# A nanobody against a tail fiber assembly protein

A phenylalanine on a loop of the target, a tail fiber assembly protein, lay at the center of this binding site. In the starting design, all three CDRs of a 120-residue nanobody met it. The structures and outcomes described here were computed predictions of the interface, and none was measured.

Target: MQLSFFNFTEYNPQRTAETLPLIKQGVVFIKDNNGNDWRKLAKELAKNKELVHYIVVDKYNAVAAYANDPTLLFPVNCDLYIVESVPVDKFADCYYEWSYVNGKFVKHSELQKVIAEERLQEEQAWVEGQLDTEEDEERIIALHKFRADLLLLVMSDAPHIDWPVRP

Starting nanobody: QVQLVETGGGLVQAGGSLRLSCAASGNISSIIFMGWFRQAPGKQRELVAAINFAGFTKYADSVKGRFTISRDNTKGSVYLQMNSLKPEDTAVYYCAADPGPFISGNFAYWGRGTQVTVSS

A model of the two together, with the target as the first chain:
């Protein structure tokens, strides 16, 4: 069974006896990047009577929704995963508290902090590289200010960090 | 912002029927889920029925087979047909709407409610 479905986007279905009433009602049709229509997929997935965990993951890796019944979900502009377990009880109450990355759940705030720390390391490496070869005194002063401003950033404020602009 | 206005409440005898309507206005193209909640005096508000952009529905066990939710996405309207009404269905019924990809009890927008009273 396919365990992941990526990038559901809106589309205009072919007009048939099945789709015409839905189109007239304004049903929004979405399909994943392999062409799996959500209405058909959700109905097929719902036939499984065992406990199944469905998560909806947005483009920033945040878990936006969770259900045991896939018909309770509408994963537009998101990915859908079928997972064997979830990290906590009452996971349906944990909107945007968790991220799902490479098959693992991490606290969303912890992921944002890690991303910010990686960017900080990149910016620090960049400014050191510039200072190694820069000869213009005005730019050297600006590069030192940039480096100092990076040291003032608080990574626990991620994702709300005021990144200095590269000179 | 989305504004929701319920109509169709009233007094009805047990076994009777009512049809509730909810009209959404404002930024309605973003509203993935619409639904009906109800609250009886002294009780917590509970989901009655919900429907999404794909047309999938969810019902509380207590109303399955008696209530039918429907939605006209082109008008931004949601409806609740309530048949075989019982005195225990007496409550204020609230229309709710949400832009999220999930049906939950924490909908972003709520109407002011309409009273439904079922007499024996």
């Amino acid at each position: 069974m396919q365990l992941s479905f990526f990038n559901f986007t809106e589309y205009n279905p072919q007009r048939t006896a099945e789709t015409l009433p839905l189109i007239k009602q304004g049903v929004v049709f979405i399909k994943d990047n392999n062409g799996n229509d959500w209405r058909k997929l959700a109905k097929e997935l719902a036939k499984n009577k065992e406990l199944v965990h469905y998560i909806v993951v947005d483009k920033y890796n945040a878990v936006a929704a969770y259900a045991n019944d896939p018909t309770l979900l509408f994963p537009v502009n998101c990915d859908l995963y079928i997972v064997e377990s979830v990290p906590v009880d009452k996971f349906a109450d944990c909107y945007y508290e968790w991220s799902y990355v490479n098959g693992k759940f991490v606290k969303h705030s912890e992921l944002q902090k890690v991303i910010a720390e990686e960017r900080l390391q990149e910016e620090q490496a960049w400014v050191e590289g510039q200072l190694d070869t820069e000869e213009d005194e005005e730019r050297i002063i600006a590069l030192h200010k940039f480096r100092a401003d990076l040291l003032l950033l608080v990574m626990s404020d991620a994702p709300h960090i005021d990144w200095p602009v590269r000179p | 912002q989305v504004q929701l206005v319920e109509t169709g409440g009233g007094l009805v005898q047990a076994g009777g029927s009512l049809r509730l309507s909810c009209a959404a206005s404002g930024n309605i193209s973003s509203i993935i889920f619409m639904g009906w909640f109800r609250q009886a005096p002294g009780k917590q508000r509970e989901l009655v029925a919900a429907i999404n952009f794909a047309g999938f529905t969810k019902y509380a066990d207590s109303v399955k087979g008696r209530f039918t939710i429907s939605r006209d996405n082109t008008k931004g309207s949601v409806y609740l047909q309530m048949n075989s009404l019982k005195p225990e269905d007496t409550a204020v019924y609230y229309c709710a709407a949400d832009p999220g990809p999930f049906i939950s009890g924490n909908f972003a927008y709520w109407g002011r409610g309409t009273q439904v009273t079922v007499s024996s």

Numbering is sequential along each chain and follows no antibody scheme. The central residue was target Phe74, with Thr71, Leu72 and Leu73 leading up to it. Each trial mutated the parent, meaning the best nanobody so far, and was compared with it.

## 1. F53L/K58H

In CDR2, Phe53 lay against target Val28 and Phe74 and shared a backbone hydrogen bond with Val28, while Lys58 rested on target Leu72. Per the model, F53L/K58H probably enhanced recognition of the target, and it became the parent.

Leu53 kept the same contacts. His58 still met Leu72, and it also touched target Thr71 and hydrogen-bonded to its backbone. A compact polar ring may have suited this loop better than a flexible lysine, though neither mutation was tested alone.

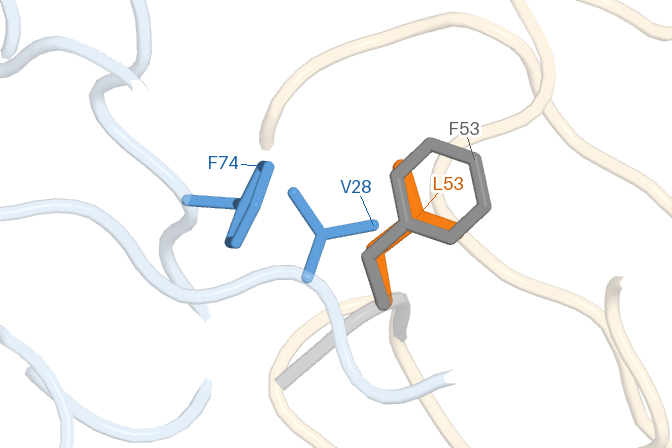
F53L beside target Val28 and Phe74, with the old side chain in gray, the new one in orange and target residues in blue. These views use one predicted model apiece and draw its polar contacts as dashes; the text follows the consensus of the predictions, so the two can differ.

## 2. A54W/F56Q

Ala54 touched target Phe74 and made a backbone hydrogen bond to target Arg39. Phe56 covered target Arg39, Ala42, Lys43 and Thr71. In the predicted complex, A54W/F56Q seemed strongly unfavorable to binding.

Trp54 reached target Val27 and Trp38, but the pose shifted and the nanobody's Leu53 lost its hold on target Val28. Gln56 bonded to the Arg39 backbone and touched Thr71, leaving Ala42 and Lys43. The bulky indole may have displaced CDR2, and glutamine probably replaced the flat ring poorly.

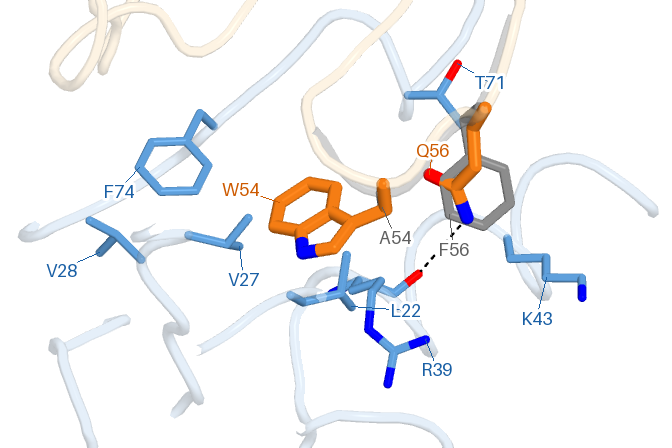
A54W/F56Q, with the old nanobody laid onto the new pose, near target Val27, Val28, Arg39, Lys43, Thr71 and Phe74.

## 3. F56N/H58W

Phe56 bridged the target's Arg39–Lys43 helix and Thr71, and His58 contacted target Thr71 and Leu72. Per the model, F56N/H58W probably lowered affinity for the target sharply.

The nanobody could not be placed reliably, so no new contacts could be read. Losing the ring at 56 or crowding the loop at 58 could each have been responsible.

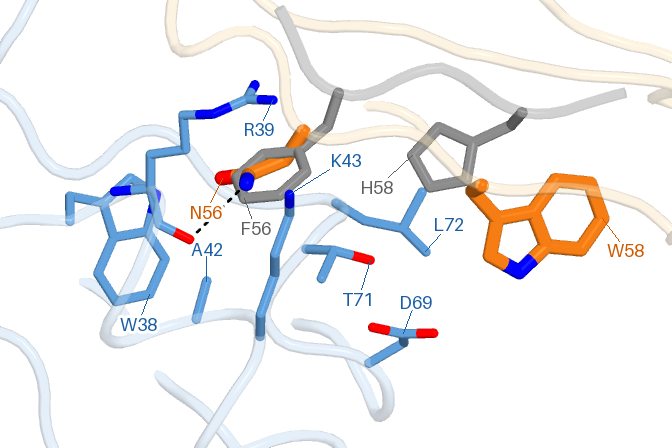
F56N/H58W near target Arg39, Ala42, Lys43, Thr71 and Leu72.

## 4. P101G/F102V

In CDR3, Pro101 touched target Ala64 and shared a backbone hydrogen bond with target Phe74. Phe102 lay against target Ala65 and Tyr95. With P101G/F102V, predicted binding was comparable to the parent's, which was retained.

Gly101 only grazed Ala65, and Val102 found no consistent partner. The contacts did not explain why these losses cost so little.

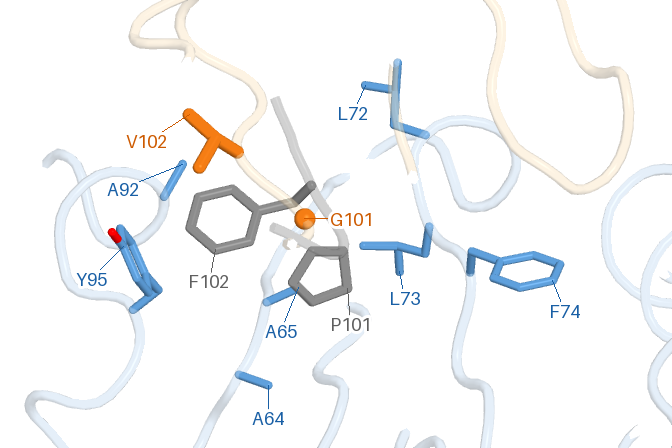
P101G/F102V near target Ala64, Ala65, Phe74 and Tyr95.

## 5. L53R/G55L

Leu53 sat against target Val28 and Phe74, while Gly55 only brushed target Val27 and Arg39. In the L53R/G55L variant, predicted recognition was poorer than in the parent.

Arg53 kept the leucine's contacts and Leu55 reached target Gln25 and Val27, but the nanobody's Asn52 lost a hydrogen bond to the target Thr71 backbone. Arginine may have fitted its nonpolar neighbors badly, or replacing glycine may have strained the CDR2 turn.

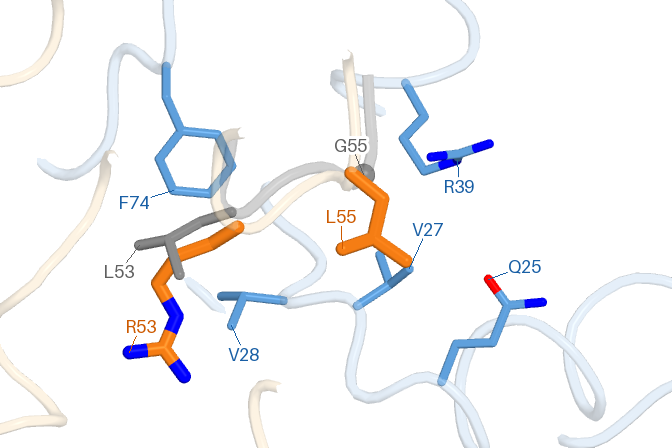
L53R/G55L near target Gln25, Val27, Val28, Arg39 and Phe74.

## 6. F33Y/L53K

Phe33 in CDR1 lightly touched target Leu72, and Leu53 contacted target Val28 and Phe74. Where F33Y/L53K was made, modelled affinity was preserved, and the parent stood.

Tyr33 leaned on Leu72 and hydrogen-bonded to its backbone, while framework Asn73 lost its bond to target Gly26. Lys53 maintained the leucine's contacts, presumably through its aliphatic stem, so a positive charge could evidently be accommodated here.

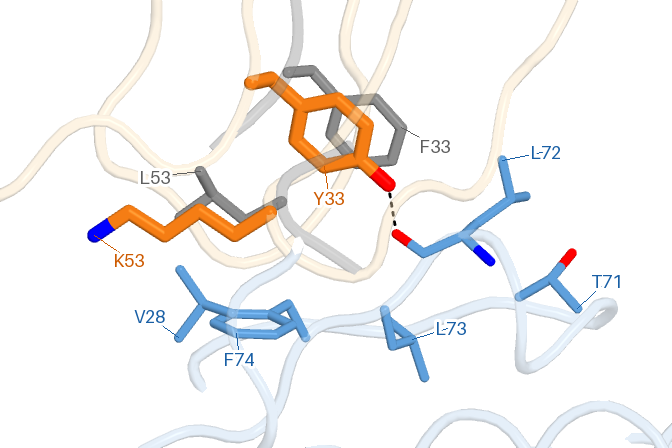
F33Y/L53K near target Val28, Leu72 and Phe74.

## 7. P101L/F102V

Pro101 met target Ala64 and the Phe74 backbone, and Phe102 met target Ala65 and Tyr95. Per the model, P101L/F102V probably improved recognition of the target, and it became the parent.

Leu101 kept the backbone bond and lay against Phe74. Val102 nestled among target Ala65, Leu72, Leu73 and Tyr95, and the nanobody's Ile103 gained a backbone bond with Leu72, although Asn52 lost its bond to target Thr71. This variant differed from trial 4 only in having leucine instead of glycine at 101. A nonpolar side chain there probably helped seat CDR3 along the target loop.

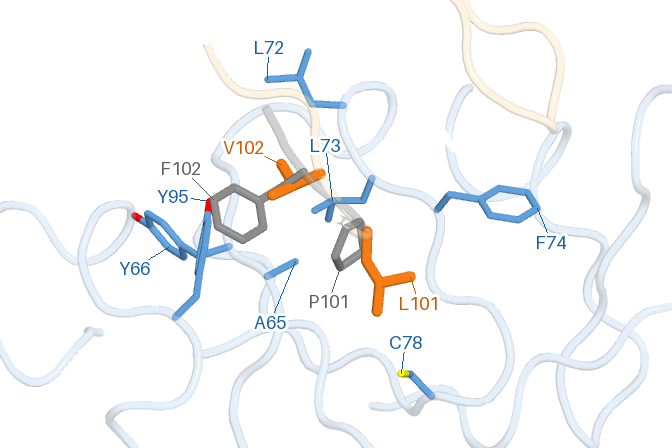
P101L/F102V near target Ala65, Leu72, Leu73, Phe74 and Tyr95.

## 8. I32S/L101F

Ile32 and Leu101 both touched target Phe74, and Leu101 also bonded to its backbone. In the model, I32S/L101F seemed inconsequential for binding and was not carried forward.

Ser32 almost lost touch with Phe74. Phe101 kept the backbone bond and extended to target Val56, Ala64, Val76 and Cys78, while the nanobody's His58 lost its bond to target Thr71. Gains and losses may have cancelled.

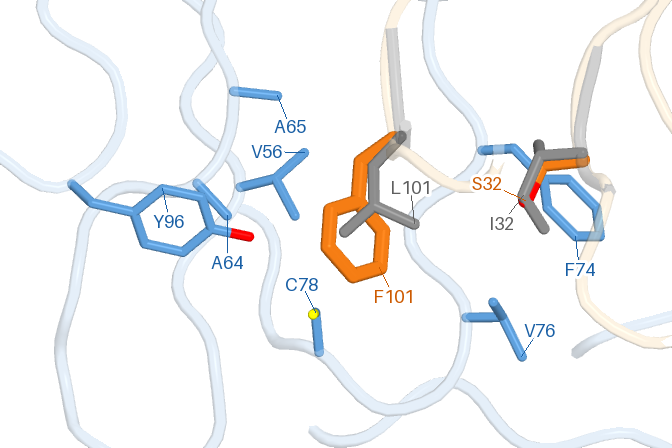
I32S/L101F near target Val56, Ala64, Phe74, Val76 and Cys78.

## 9. I32V/L53R

Ile32 rested on target Phe74, and Leu53 on target Val28 and Phe74. Per the model, I32V/L53R probably reduced affinity by a large margin.

Both new residues kept those partners, so the contacts offered no explanation. Arg53 had also appeared in the poorer variant of trial 5, which cast suspicion on it without isolating it. Since lysine had been tolerated, any fault more likely lay in the broad guanidinium group than in charge alone.

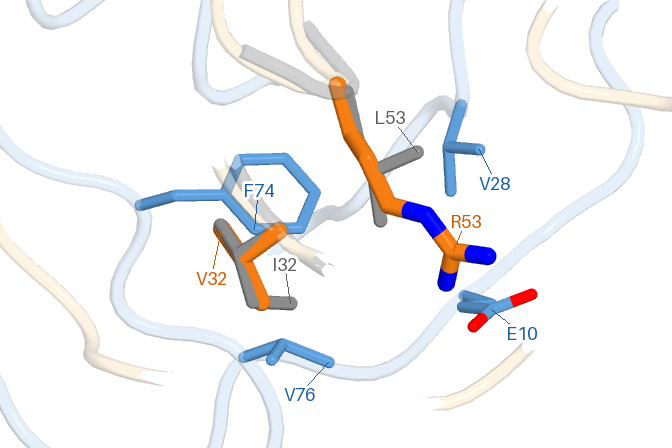
I32V/L53R near target Val28, Phe74 and Val76.

## 10. A54E/G55Q

Ala54 contacted target Phe74 and made a backbone bond to target Arg39, while Gly55 skimmed target Val27 and Arg39. With A54E/G55Q, predicted binding was poorer.

Glu54 added contact with target Phe29 and a hydrogen bond to the target Ile30 backbone, and Gln55 bonded to target Gln25. However, the new carboxylate sat close to target Asp37, and the nanobody's Phe56 lost target Ala42. Charge repulsion and the cost of burying an acid may have outweighed the added bonds.

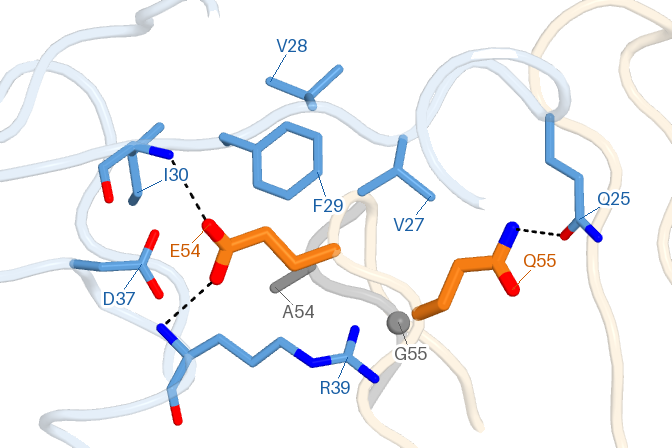
A54E/G55Q near target Gln25, Val27, Phe29, Ile30, Asp37 and Arg39.

## 11. N52D/I103L

Asn52 made only glancing contact with target Thr71, Leu73 and Phe74. Ile103 lay against target Leu72 and shared a backbone bond with it. In the N52D/I103L variant, predicted recognition improved over the parent, which it replaced.

Asp52 still only brushed Thr71 and Leu73, and Leu103 kept the isoleucine's contacts. Neither accounted for the gain, and a subtler improvement in fit could have come from either.

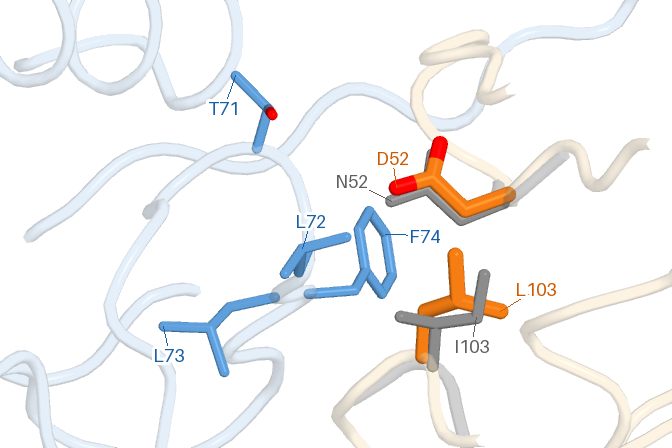
N52D/I103L beside target Thr71, Leu72, Leu73 and Phe74.

## 12. P99V/L101V

Pro99 had no lasting contact with the target, and Leu101 held the backbone bond with target Phe74. Where P99V/L101V was made, modelled affinity held level, and the parent was kept.

Val99 likewise stayed clear of the target. Val101 retained the bond and touched target Val56, Ala64 and Phe74, suggesting that this nonpolar patch accepted side chains of several sizes.

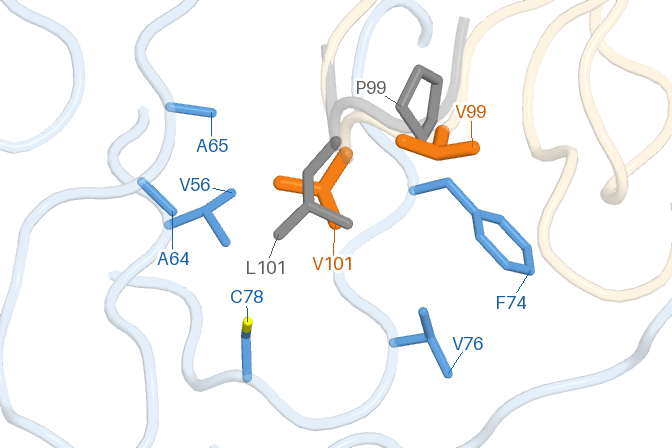
P99V/L101V near target Val56, Ala64 and Phe74.

## 13. F56T/V102M

Phe56 covered target Arg39, Ala42, Lys43 and Thr71, and Val102 sat among target Ala65, Leu72, Leu73 and Tyr95. Per the model, F56T/V102M probably impaired recognition of the target.

Thr56 scarcely reached Arg39 and Thr71. Met102 kept Ala65 but traded its other partners for target Tyr66 and Ala92. Threonine was probably too short to span the helix and loop, and methionine may have been too long for valine's niche.

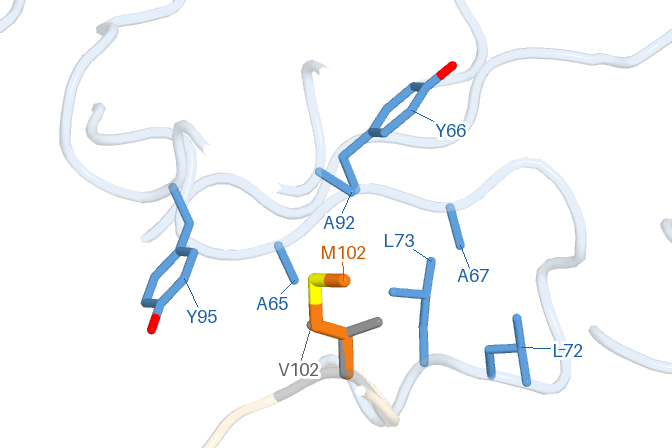
V102M among target Ala65, Tyr66, Leu72, Leu73, Ala92 and Tyr95.

## 14. G55D/S104L

Gly55 lightly touched target Val27 and Arg39, and Ser104 grazed target Tyr95. In the prediction, G55D/S104L seemed highly unfavorable to binding.

Asp55 met Val27 and Leu104 met target Leu72, but the pose moved. The nanobody's Leu101 lost its backbone bond with target Phe74, and Val102 lost target Leu72 and Leu73. Leu104 may have competed for Leu72 and pulled CDR3 out of place.

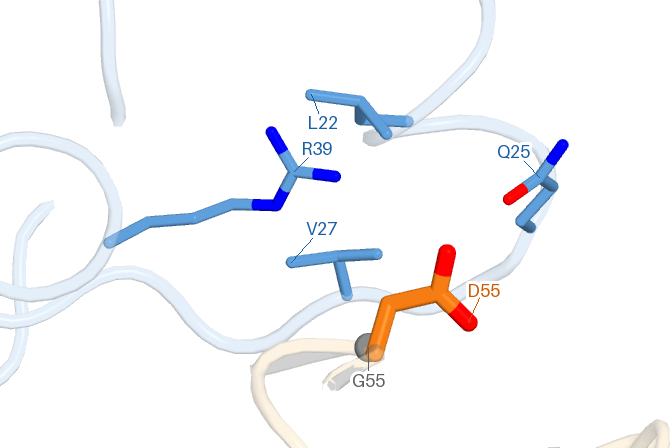
G55D near target Leu22, Gln25, Val27 and Arg39.

## 15. G55D/L101F

Gly55 sat loosely by target Val27 and Arg39, and Leu101 bonded to the target Phe74 backbone. Per the model, G55D/L101F probably did not alter affinity, and the parent remained.

Asp55 hydrogen-bonded to target Gln25. Phe101 kept the backbone bond and again reached target Val56, Ala64, Val76 and Cys78. Aspartate's acceptance here pointed toward S104L as the problem in trial 14, unless Phe101 was masking a cost.

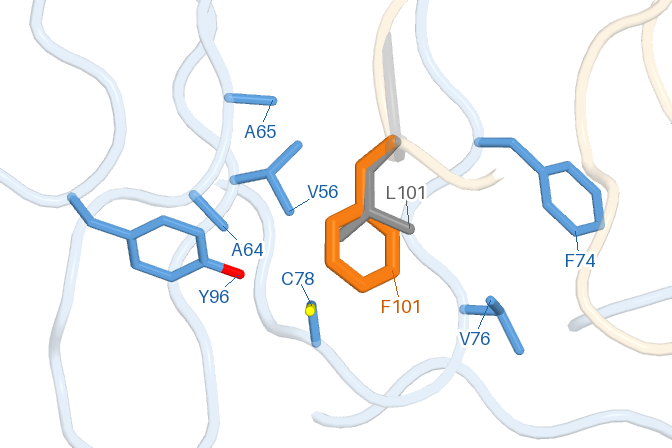
L101F near target Val56, Ala64, Phe74, Val76 and Cys78.

## 16. L53I/F56Y

Leu53 contacted target Val28 and Phe74, and Phe56 contacted target Arg39, Ala42, Lys43 and Thr71. With L53I/F56Y, predicted binding was comparable, so the parent stayed.

Ile53 reproduced the leucine's contacts. Tyr56 kept Lys43 and Thr71, while the nanobody's Ala54 settled against Arg39. This was the only replacement at 56 that came without a predicted loss, probably because it retained an aromatic ring.

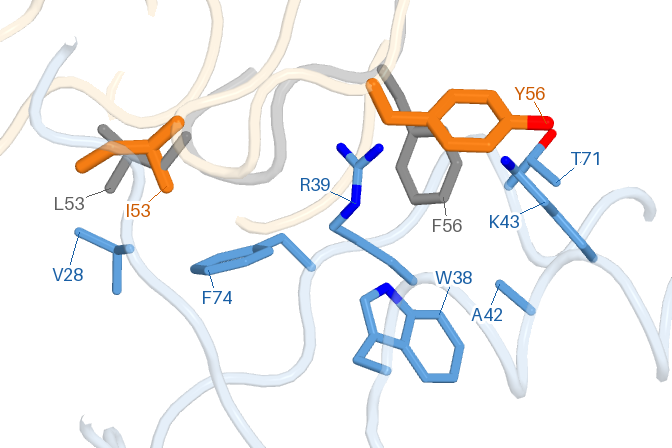
L53I/F56Y near target Val28, Arg39, Ala42, Lys43, Thr71 and Phe74.

## The final design

The best design came from trial 11 and carried N52D/F53L/K58H/P101L/F102V/I103L. It was predicted to bind far better than the starting nanobody, with a confidently modelled interface.

Final nanobody: QVQLVETGGGLVQAGGSLRLSCAASGNISSIIFMGWFRQAPGKQRELVAAIDLAGFTHYADSVKGRFTISRDNTKGSVYLQMNSLKPEDTAVYYCAADPGLVLSGNFAYWGRGTQVTVSS

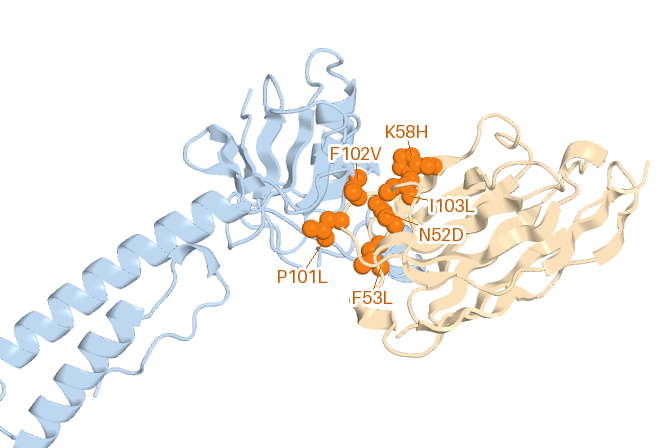
The whole final complex, with the target in pale blue, the nanobody in pale orange and side chains that differ from the start as orange spheres.

## What the target wanted

The predictions favored a binder that followed the backbone of the target's Thr71–Phe74 loop and surrounded its nonpolar side chains. In CDR3, Leu101 and Leu103 made backbone bonds with target Phe74 and Leu72, and the compact Val102 fitted between them. Position 101 accepted leucine, valine or phenylalanine. In CDR1, Ile32 and Phe33 added nonpolar contact with the same loop.

In CDR2, the predictions favored leucine or isoleucine at 53 beside target Val28, a small residue at 54, an aromatic ring at 56 against the target helix, and histidine at 58 to bond with the target Thr71 backbone. Asp52 was part of an improved variant, but its role remained unclear.

Predicted losses accompanied arginine at 53, tryptophan or glutamate at 54, nonaromatic polar residues at 56, tryptophan at 58, methionine at 102 and leucine at 104. All were tested in pairs, so individual blame was inferred. Added contacts did not by themselves improve predicted binding, and both variants that shifted the pose and broke its backbone pairing fared far worse.